The starting design was a 70-residue minibinder set against ribosomal-protein-alanine N-acetyltransferase from Actinomycetota. All structures and binding outcomes described here were computed predictions, not experimental measurements.

Target sequence: MRAEADPPRPVLDVSITPMRRKHVREVLSIERRVYPRPWSAALFFSEISQRKTRHYVVAILHKDVAGYGGLMVHEDEGHITTIAVAPELQHAGIGTRLMLDLMEAARERAARTVALEVRVANWPAQRLYSWFGFRPVGVRKNYYAETGEDALVMWVDDIAGEEITARLARIKDSIDA

Starting design: MKLLTIEEIFELLRKYKEEGYSSEEAVKKVAEIVKERYNWESIEGDAPLYHFLRFVLIAGEQGLPLFLHL

The two are predicted to dock like this:
């Protein structure tokens, strides 16, 4: 996964839209460039079909899939299941736009908390999540078995509260200006 | 002591559910095991661990890969 927060980024004409079956081929193209154990097409199809608990989106730039993200909400607990940006398009605010959409979806689905896991060495991603109010809350030992890496668990709570609401508004203003 | 894999954690949760425990009870029981086996190092309290275990149970039951892409 790629972080968007620093350095400053140009504004791209990107739209966020629901992930549909027609997007999955392009999603898989990014998936295998970003992750050592890519998800299958069948998994993505299964995820996008479960609309009651899943929220999956793609970032579209000039008709092409530039990135994607996914969220699962069960009761009042959200979990970001994936977020990725095509490597050549990283550092251009696409991850920020994806995160904004996922966080708003979590709020609309009445989540109170959102959690995610990120490689401990992925500093750019951690900075992006911190910008959205996530903080470290635990370490999962040896989570990424292929590399022996630990995962940092990051969490944000009270996401319908005043602080997070104001934070999301500020981030949205920064990319709309 | 050997760390539990995420699949083994899911199997423990599933076994407690099969024995008749509620999801909440299964999560509490597995949380103690996970803490004893150092699969998890808490930074602030146990609420995030409980959130994680609830996610593992639901995701495992629904076929989501238990190693996520972030």
């Amino acid at each position: 996964m790629r972080a968007e927060a620093d350095p400053p980024r140009p504004v791209l004409d990107v739209s966020i839209t629901p992930m549909r079956r027609k997007h999955v081929r392009e999603v898989l193209s990014i998936e295998r460039r970003v992750y050592p154990r890519p998800w299958s097409a069948a998994l993505f199809f299964s995820e996008i079909s479960q609309r009651k608990t899943r929220h999956y989106v793609v970032a579209i730039l000039h008709k092409d899939v530039a990135g994607y993200g996914g969220l699962m909400v069960h009761e009042d607990e959200g979990h970001i299941t994936t977020i990725a940006v095509a490597p050549e398009l990283q550092h251009a605010g696409i991850g920020t736009r994806l995160m904004l959409d996922l966080m708003e979806a979590a709020r609309e689905r009445a989540a109170r908390t959102v959690a995610l896991e990120v490689r401990v060495a992925n500093w750019p991603a951690q900075r992006l999540y911190s910008w959205f109010g996530f903080r470290p809350v635990g370490v999962r030992k040896n989570y990424y078995a292929e590399t022996g890496e630990d995962a940092l668990v990051m969490w944000v709570d009270d996401i319908a509260g005043e602080e997070i609401t104001a934070r999301l508004a500020r981030i949205k203003d920064s990319i709309d200006a | 002591m050997k760390l539990l894999t995420i699949e083994e954690i899911f199997e423990l949760l599933r076994k407690y559910k099969e024995e008749g425990y509620s999801s909440e009870e299964a999560v509490k029981k597995v949380a103690e095991i996970v803490k004893e086996r150092y699969n998890w190092e808490s930074i602030e309290g146990d609420a995030p661990l409980y959130h994680f275990l609830r996610f593992v149970l639901i995701a495992g039951e629904q076929g989501l890969p238990l190693f996520l892409h972030l």

Binder residues 39 to 44 ran alongside target Arg135 to Lys141, joined by backbone hydrogen bonds. The binder's third helix laid Pro48, His51, Phe52, Arg54, Phe55 and Ile58 across the target's strands. At the binder's tail, His69 hydrogen-bonded with target residues including Glu31 and Trp39, while Leu70 nestled against target Ile80, Ile83 and Leu116.

In the event of two binder substitutions, proline 48 to phenylalanine and phenylalanine 52 to methionine, affinity was predicted to decrease. Pro48 had rested against target Val137 and Trp155, and Phe52 against target Arg140. This candidate could not be placed reliably, so its contacts were unknown. A bulky ring may have fitted poorly in proline's space, but either change could have been responsible.

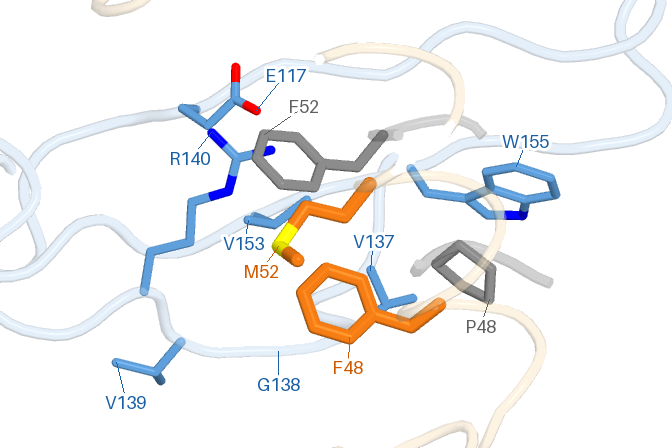
Proline 48 to phenylalanine and phenylalanine 52 to methionine near target Val137, Arg140 and Trp155, with old side chains gray, new ones orange and target residues blue. In every panel, a dashed line is a polar contact in that particular model; a bond that most other predictions lack is treated as absent in the text.

Introducing phenylalanine 52 to tyrosine and phenylalanine 55 to glutamate into the starting design lowered predicted binding. Phe55 had covered target Met72, His79 and Thr81. No dependable pose emerged, but burying a carboxylate on that patch, near target Glu77, was plausibly costly. The effect of tyrosine's added hydroxyl could not be separated out.

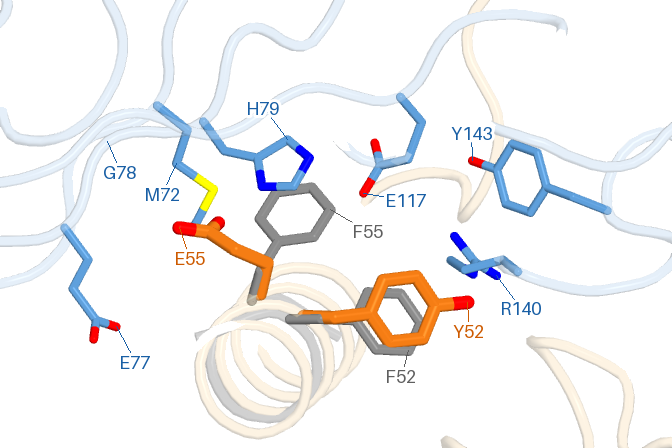
Phenylalanine 52 to tyrosine and phenylalanine 55 to glutamate, laid onto the earlier pose near target Met72, His79 and Arg140.

The next candidate carried proline 48 to glutamate and histidine 51 to isoleucine; relative to the starting design, modelled binding deteriorated. His51 had lain against target Glu77, Ala115 and Trp155 and hydrogen-bonded to target Thr113 and the Gly78 backbone. Isoleucine's side chain cannot make such bonds, and glutamate brought charge to a nonpolar contact. Both explanations remained tentative because the pose was uncertain.

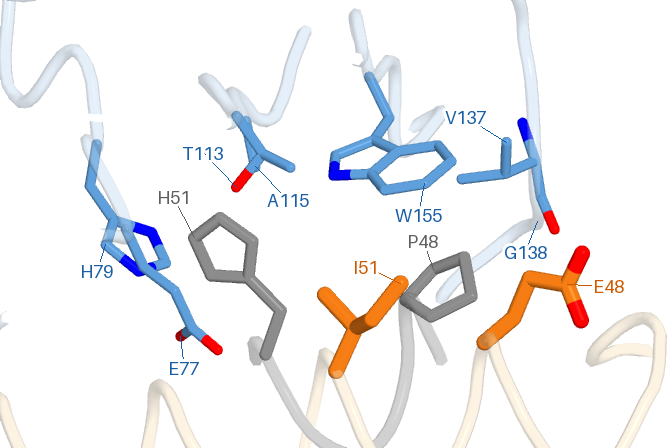
Proline 48 to glutamate and histidine 51 to isoleucine near target Glu77, Thr113, Val137 and Trp155.

With glutamate 41 to glutamine and proline 65 to valine in place, predicted binding stayed about level. Gln41 kept the backbone hydrogen bond to target Val139 but lost the salt bridge to target Lys141. Val65 gave up proline's contacts with target Trp39 and Leu43, although binder Leu64 picked up the latter. Neither original side chain appeared essential, and the starting design was retained.

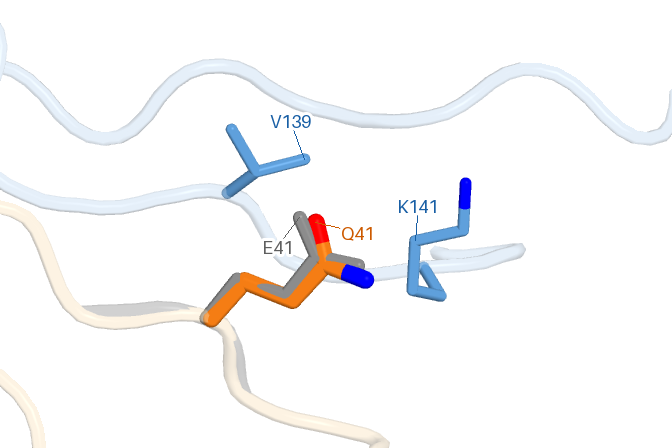
Glutamate 41 to glutamine beside target Val139 and Lys141.

When the substitutions were proline 48 to valine and phenylalanine 55 to methionine, affinity was expected to decrease. Without a trustworthy pose, it was unclear whether the original contacts around target Trp155 and Met72 survived. Both replacements were nonpolar, suggesting that hydrophobicity alone was insufficient at one or both positions.

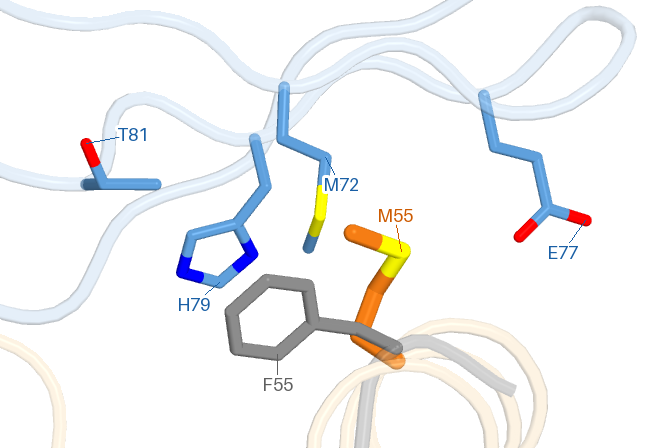
Phenylalanine 55 to methionine near target Met72, His79 and Thr81.

Introducing isoleucine 43 to threonine and phenylalanine 55 to leucine reduced computed binding. Ile43 had lain along target Pro136, Val137 and Gly138. Threonine offered less nonpolar surface there, and leucine lacked the ring that had met target His79. Either could have loosened the fit, but the new placement was too doubtful to tell.

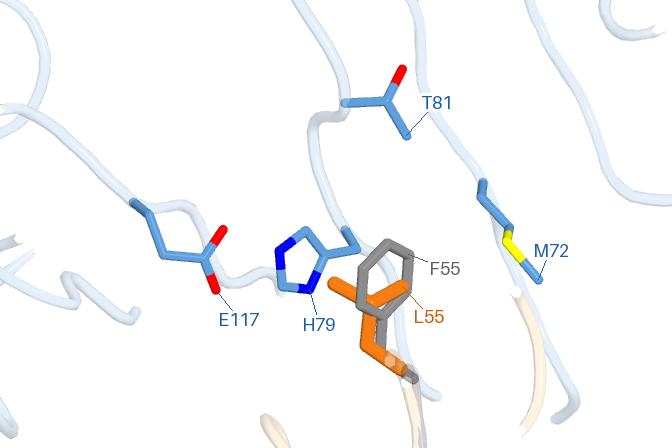
Phenylalanine 55 to leucine, laid onto the earlier pose near target Met72, His79 and Thr81.

Another candidate combined leucine 3 to glutamine with proline 48 to isoleucine; against the starting design, predicted binding deteriorated. Leu3 had touched target Lys141, and the new contacts could not be assigned. Every candidate replacing Pro48 had now fared worse, hinting that its compact, rigid ring suited target Val137 and Trp155, although it was never changed alone.

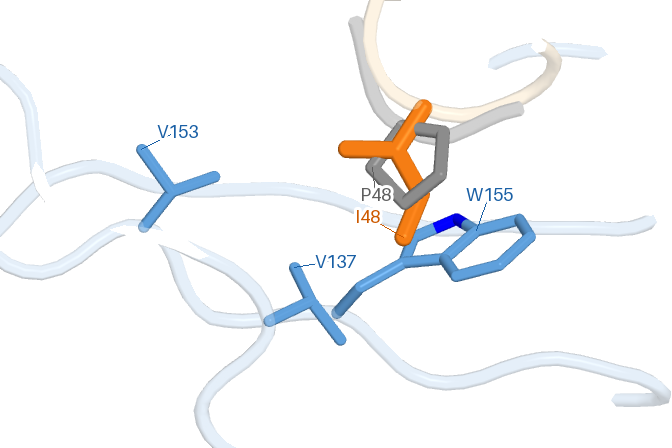
Proline 48 to isoleucine near target Val137, Val153 and Trp155.

With asparagine 39 to glycine and leucine 68 to arginine in place, modelled binding held roughly level. Leu68 had contacted target Thr81 and Tyr143; Arg68 instead formed a salt bridge with target Glu31, hydrogen-bonded to Thr82 and leaned on Tyr35 and Trp39. Meanwhile, binder positions 39, 41 and 43 lost their backbone hydrogen bonds to the target, perhaps through glycine's flexibility. Gains and losses may have cancelled.

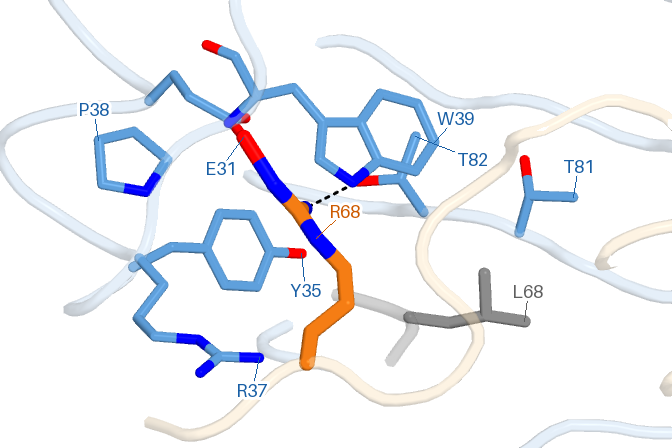
Leucine 68 to arginine among target Glu31, Tyr35, Trp39 and Thr82.

In the event of leucine 66 to methionine and leucine 70 to phenylalanine, affinity was predicted to change little. Leu66 had only grazed target Tyr143, and Met66 found no lasting partner. Phe70 kept target Thr82 and Glu117 but exchanged Ile80, Ile83 and Leu116 for Thr81 and a hydrogen bond from its backbone to Tyr144. The tail seemed able to rearrange around a larger residue.

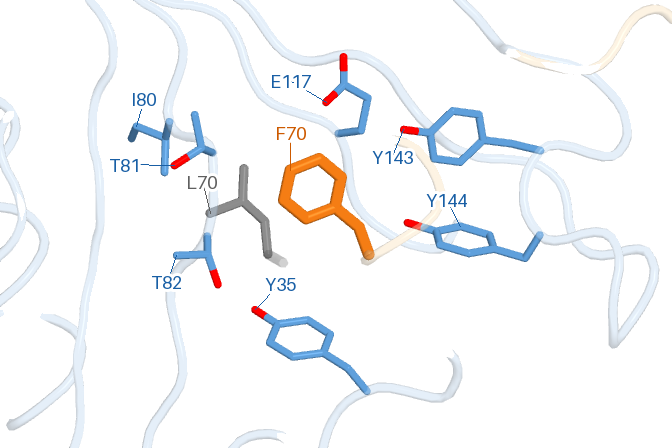
Leucine 70 to phenylalanine near target Thr82, Glu117 and Tyr144, with the old binder laid onto the new pose.

Introducing isoleucine 58 to methionine and phenylalanine 67 to leucine left predicted binding essentially intact. Met58 sat against target Met72 and His74, as isoleucine had. Position 67 moved from target Arg37 to Tyr143 and Tyr144, whose rings may have offered leucine a comparable surface.

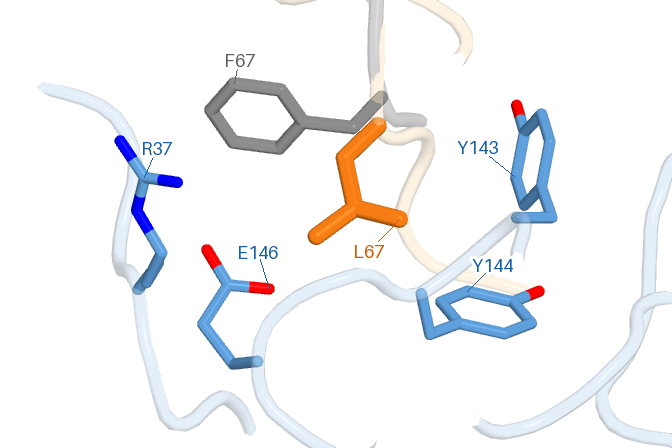
Phenylalanine 67 to leucine near target Arg37, Tyr143 and Tyr144.

The next candidate paired leucine 3 to glutamate with isoleucine 58 to leucine; relative to the starting design, still the best design so far, computed binding persisted about unchanged. Glu3 touched target Asn142 as well as Lys141, without forming a salt bridge. Leu58 preserved the contacts with target Met72 and His74, again suggesting tolerance for different nonpolar shapes.

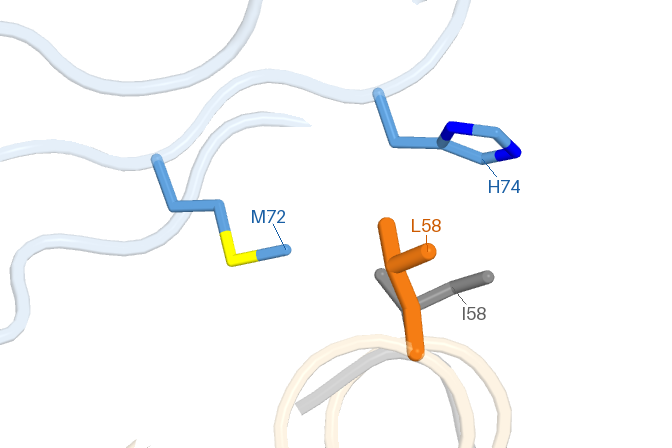
Isoleucine 58 to leucine beside target Met72 and His74.

With leucine 3 to lysine and phenylalanine 55 to methionine in place, predicted binding rose. Lys3 added contact with target Asn142, while Met55 kept target Met72 and His79 and traded Thr81 for Glu77. Binder Glu44 gained a backbone hydrogen bond with target Val137, and binder His51 a hydrogen bond to target His79. Flexible methionine may have let the helix settle, though neither substitution was isolated. Its acceptance here also pointed to Val48 as the likelier liability in their earlier pairing. This candidate became the best design so far.

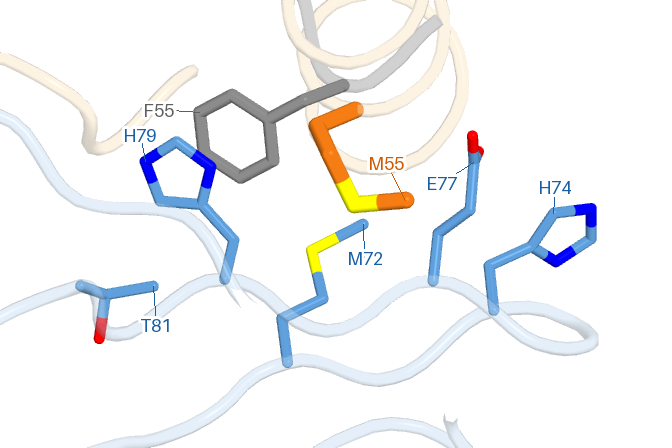
Phenylalanine 55 to methionine near target Met72, Glu77 and His79.

When that design received tryptophan 40 to tyrosine and proline 48 to glycine, affinity was expected to decrease. Trp40 had spanned target Gly138, Arg140 and Val153, and the candidate had no reliable placement. Tyrosine's smaller ring may have contributed, while glycine's lack of both side chain and rigidity fitted the pattern seen on losing Pro48.

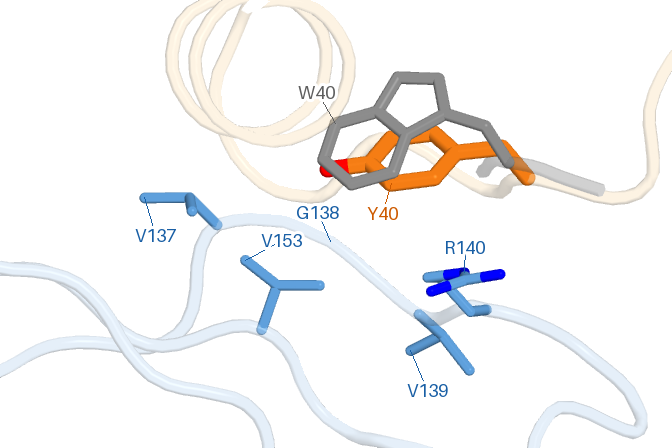
Tryptophan 40 to tyrosine near target Gly138, Arg140 and Val153.

Introducing glutamate 41 to aspartate and phenylalanine 52 to methionine lowered modelled binding. Asp41 lost the backbone hydrogen bond to target Val139 and the contact with Lys141, and binder Asn39 lost its backbone bond too. Met52 shifted from target Arg140 and Tyr143 to His79, Glu117 and Val153. Aspartate, which favors strands less than glutamate or the tolerated glutamine, may have frayed the pairing, but removing the aromatic ring could also have mattered.

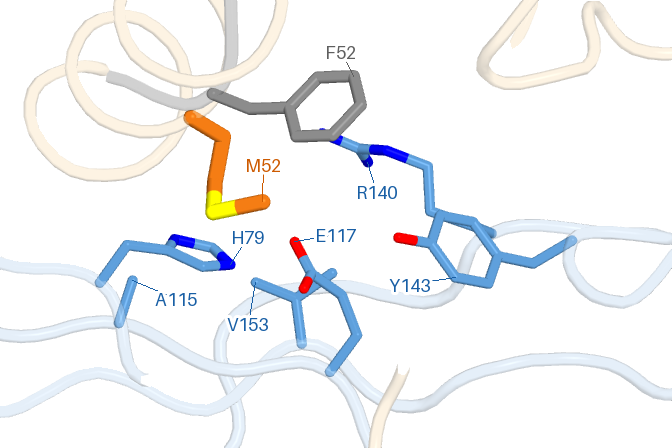
Phenylalanine 52 to methionine among target His79, Glu117, Arg140 and Val153.

A further candidate carried serine 42 to isoleucine and isoleucine 58 to phenylalanine; relative to the best design so far, predicted binding remained much the same. Position 42 only brushed target Val137 with either side chain. Phe58 reached target Thr53 in addition to Met72 and His74, while binder Trp40 and Phe52 lost contact with target Gly138 and Tyr143, respectively. The candidate was set aside.

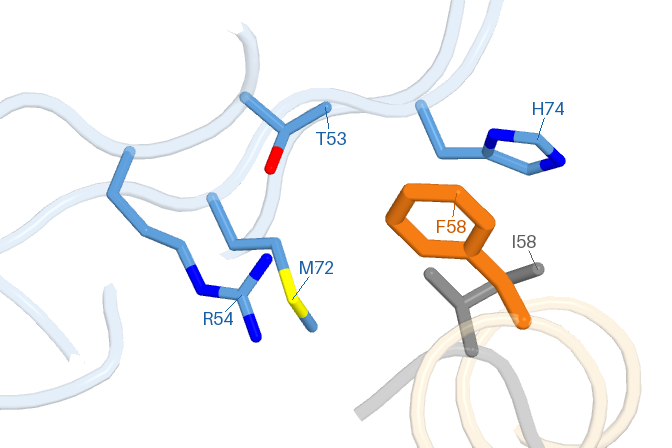
Isoleucine 58 to phenylalanine near target Thr53, Met72 and His74.

With tyrosine 38 to proline and isoleucine 58 to phenylalanine in place, computed binding rose sharply. Phe58 again reached target Thr53, binder Met55 gained target His74, and binder His51 exchanged its hydrogen bond to target Gly78 for one to Glu77. Pro38, like tyrosine, scarcely met target Lys141, so direct contacts did not explain the size of the gain. Comparison with the preceding candidate suggested a role for proline, perhaps stiffening the loop before the binder's strand, alone or in concert with Phe58. Both substitutions were carried forward.

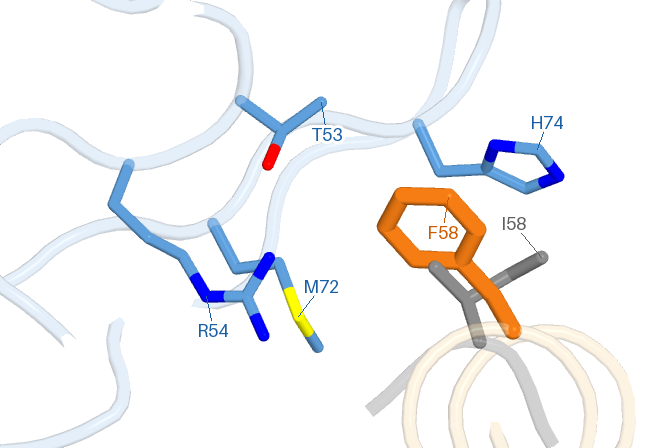
Isoleucine 58 to phenylalanine beside target Thr53, Arg54, Met72 and His74.

In the event of lysine 3 to isoleucine and glutamine 62 to aspartate, affinity was predicted to increase greatly. Lys3 had by then hydrogen-bonded to the backbone of target Asn142; Ile3 instead rested against Lys141 and Asn142, removing a positive charge near that target lysine. Asp62 lost glutamine's hydrogen bonds to target Gln50 and Arg54 and merely skimmed Leu43. Elsewhere, binder Phe52, Ala59 and Pro65 gained contacts with target Tyr143, Met72 and Trp39, respectively. A broader resettling may have helped, but neither substitution could be credited alone. Both were kept.

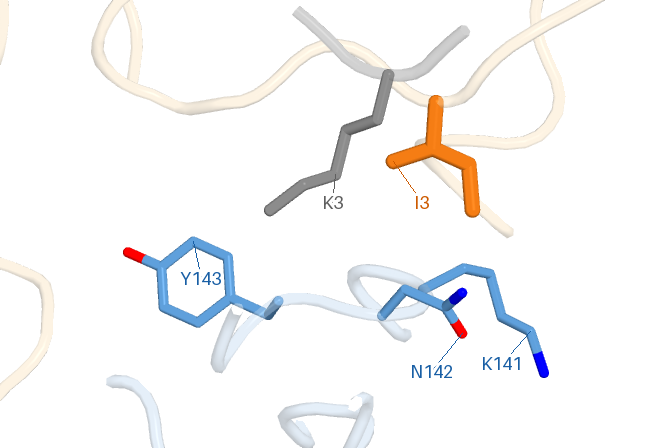
Lysine 3 to isoleucine near target Lys141, Asn142 and Tyr143.

This candidate was the best overall and was predicted to bind far better than the start, with a confidently modelled interface. It differed by leucine 3 to isoleucine, tyrosine 38 to proline, phenylalanine 55 to methionine, isoleucine 58 to phenylalanine and glutamine 62 to aspartate.

Final design: MKILTIEEIFELLRKYKEEGYSSEEAVKKVAEIVKERPNWESIEGDAPLYHFLRMVLFAGEDGLPLFLHL

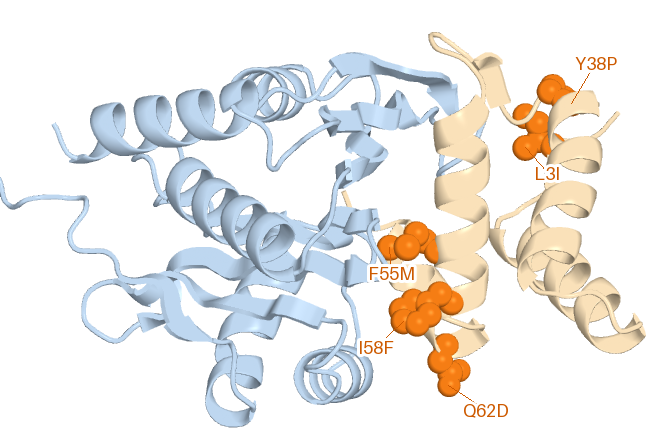
The final complex, with the target pale blue, the binder pale orange and side chains differing from the start as orange spheres.

The predictions favored a binder whose residues 39 to 44 paired through their backbone with target Val137 to Lys141, supported by nonpolar Trp40 and Ile43. On the binder's helix, they favored compact Pro48 against target Val137 and Trp155, hydrogen-bonding His51 and positive Arg54 beside target Glu77, aromatic Phe52 against target Arg140, and nonpolar Met55 and Phe58 over target Met72 and His74. The tail tolerated more change, but ended with polar His69 by target Glu31 and nonpolar Leu70 by target Ile80 and Leu116. Binder Ile3, Pro38 and Asp62 accompanied the largest gains, each as half of a pair. The predictions argued most consistently against replacing Pro48 and, more tentatively, against aspartate at 41, glutamate at 55, a small polar residue at 43, or giving up His51 or Phe52.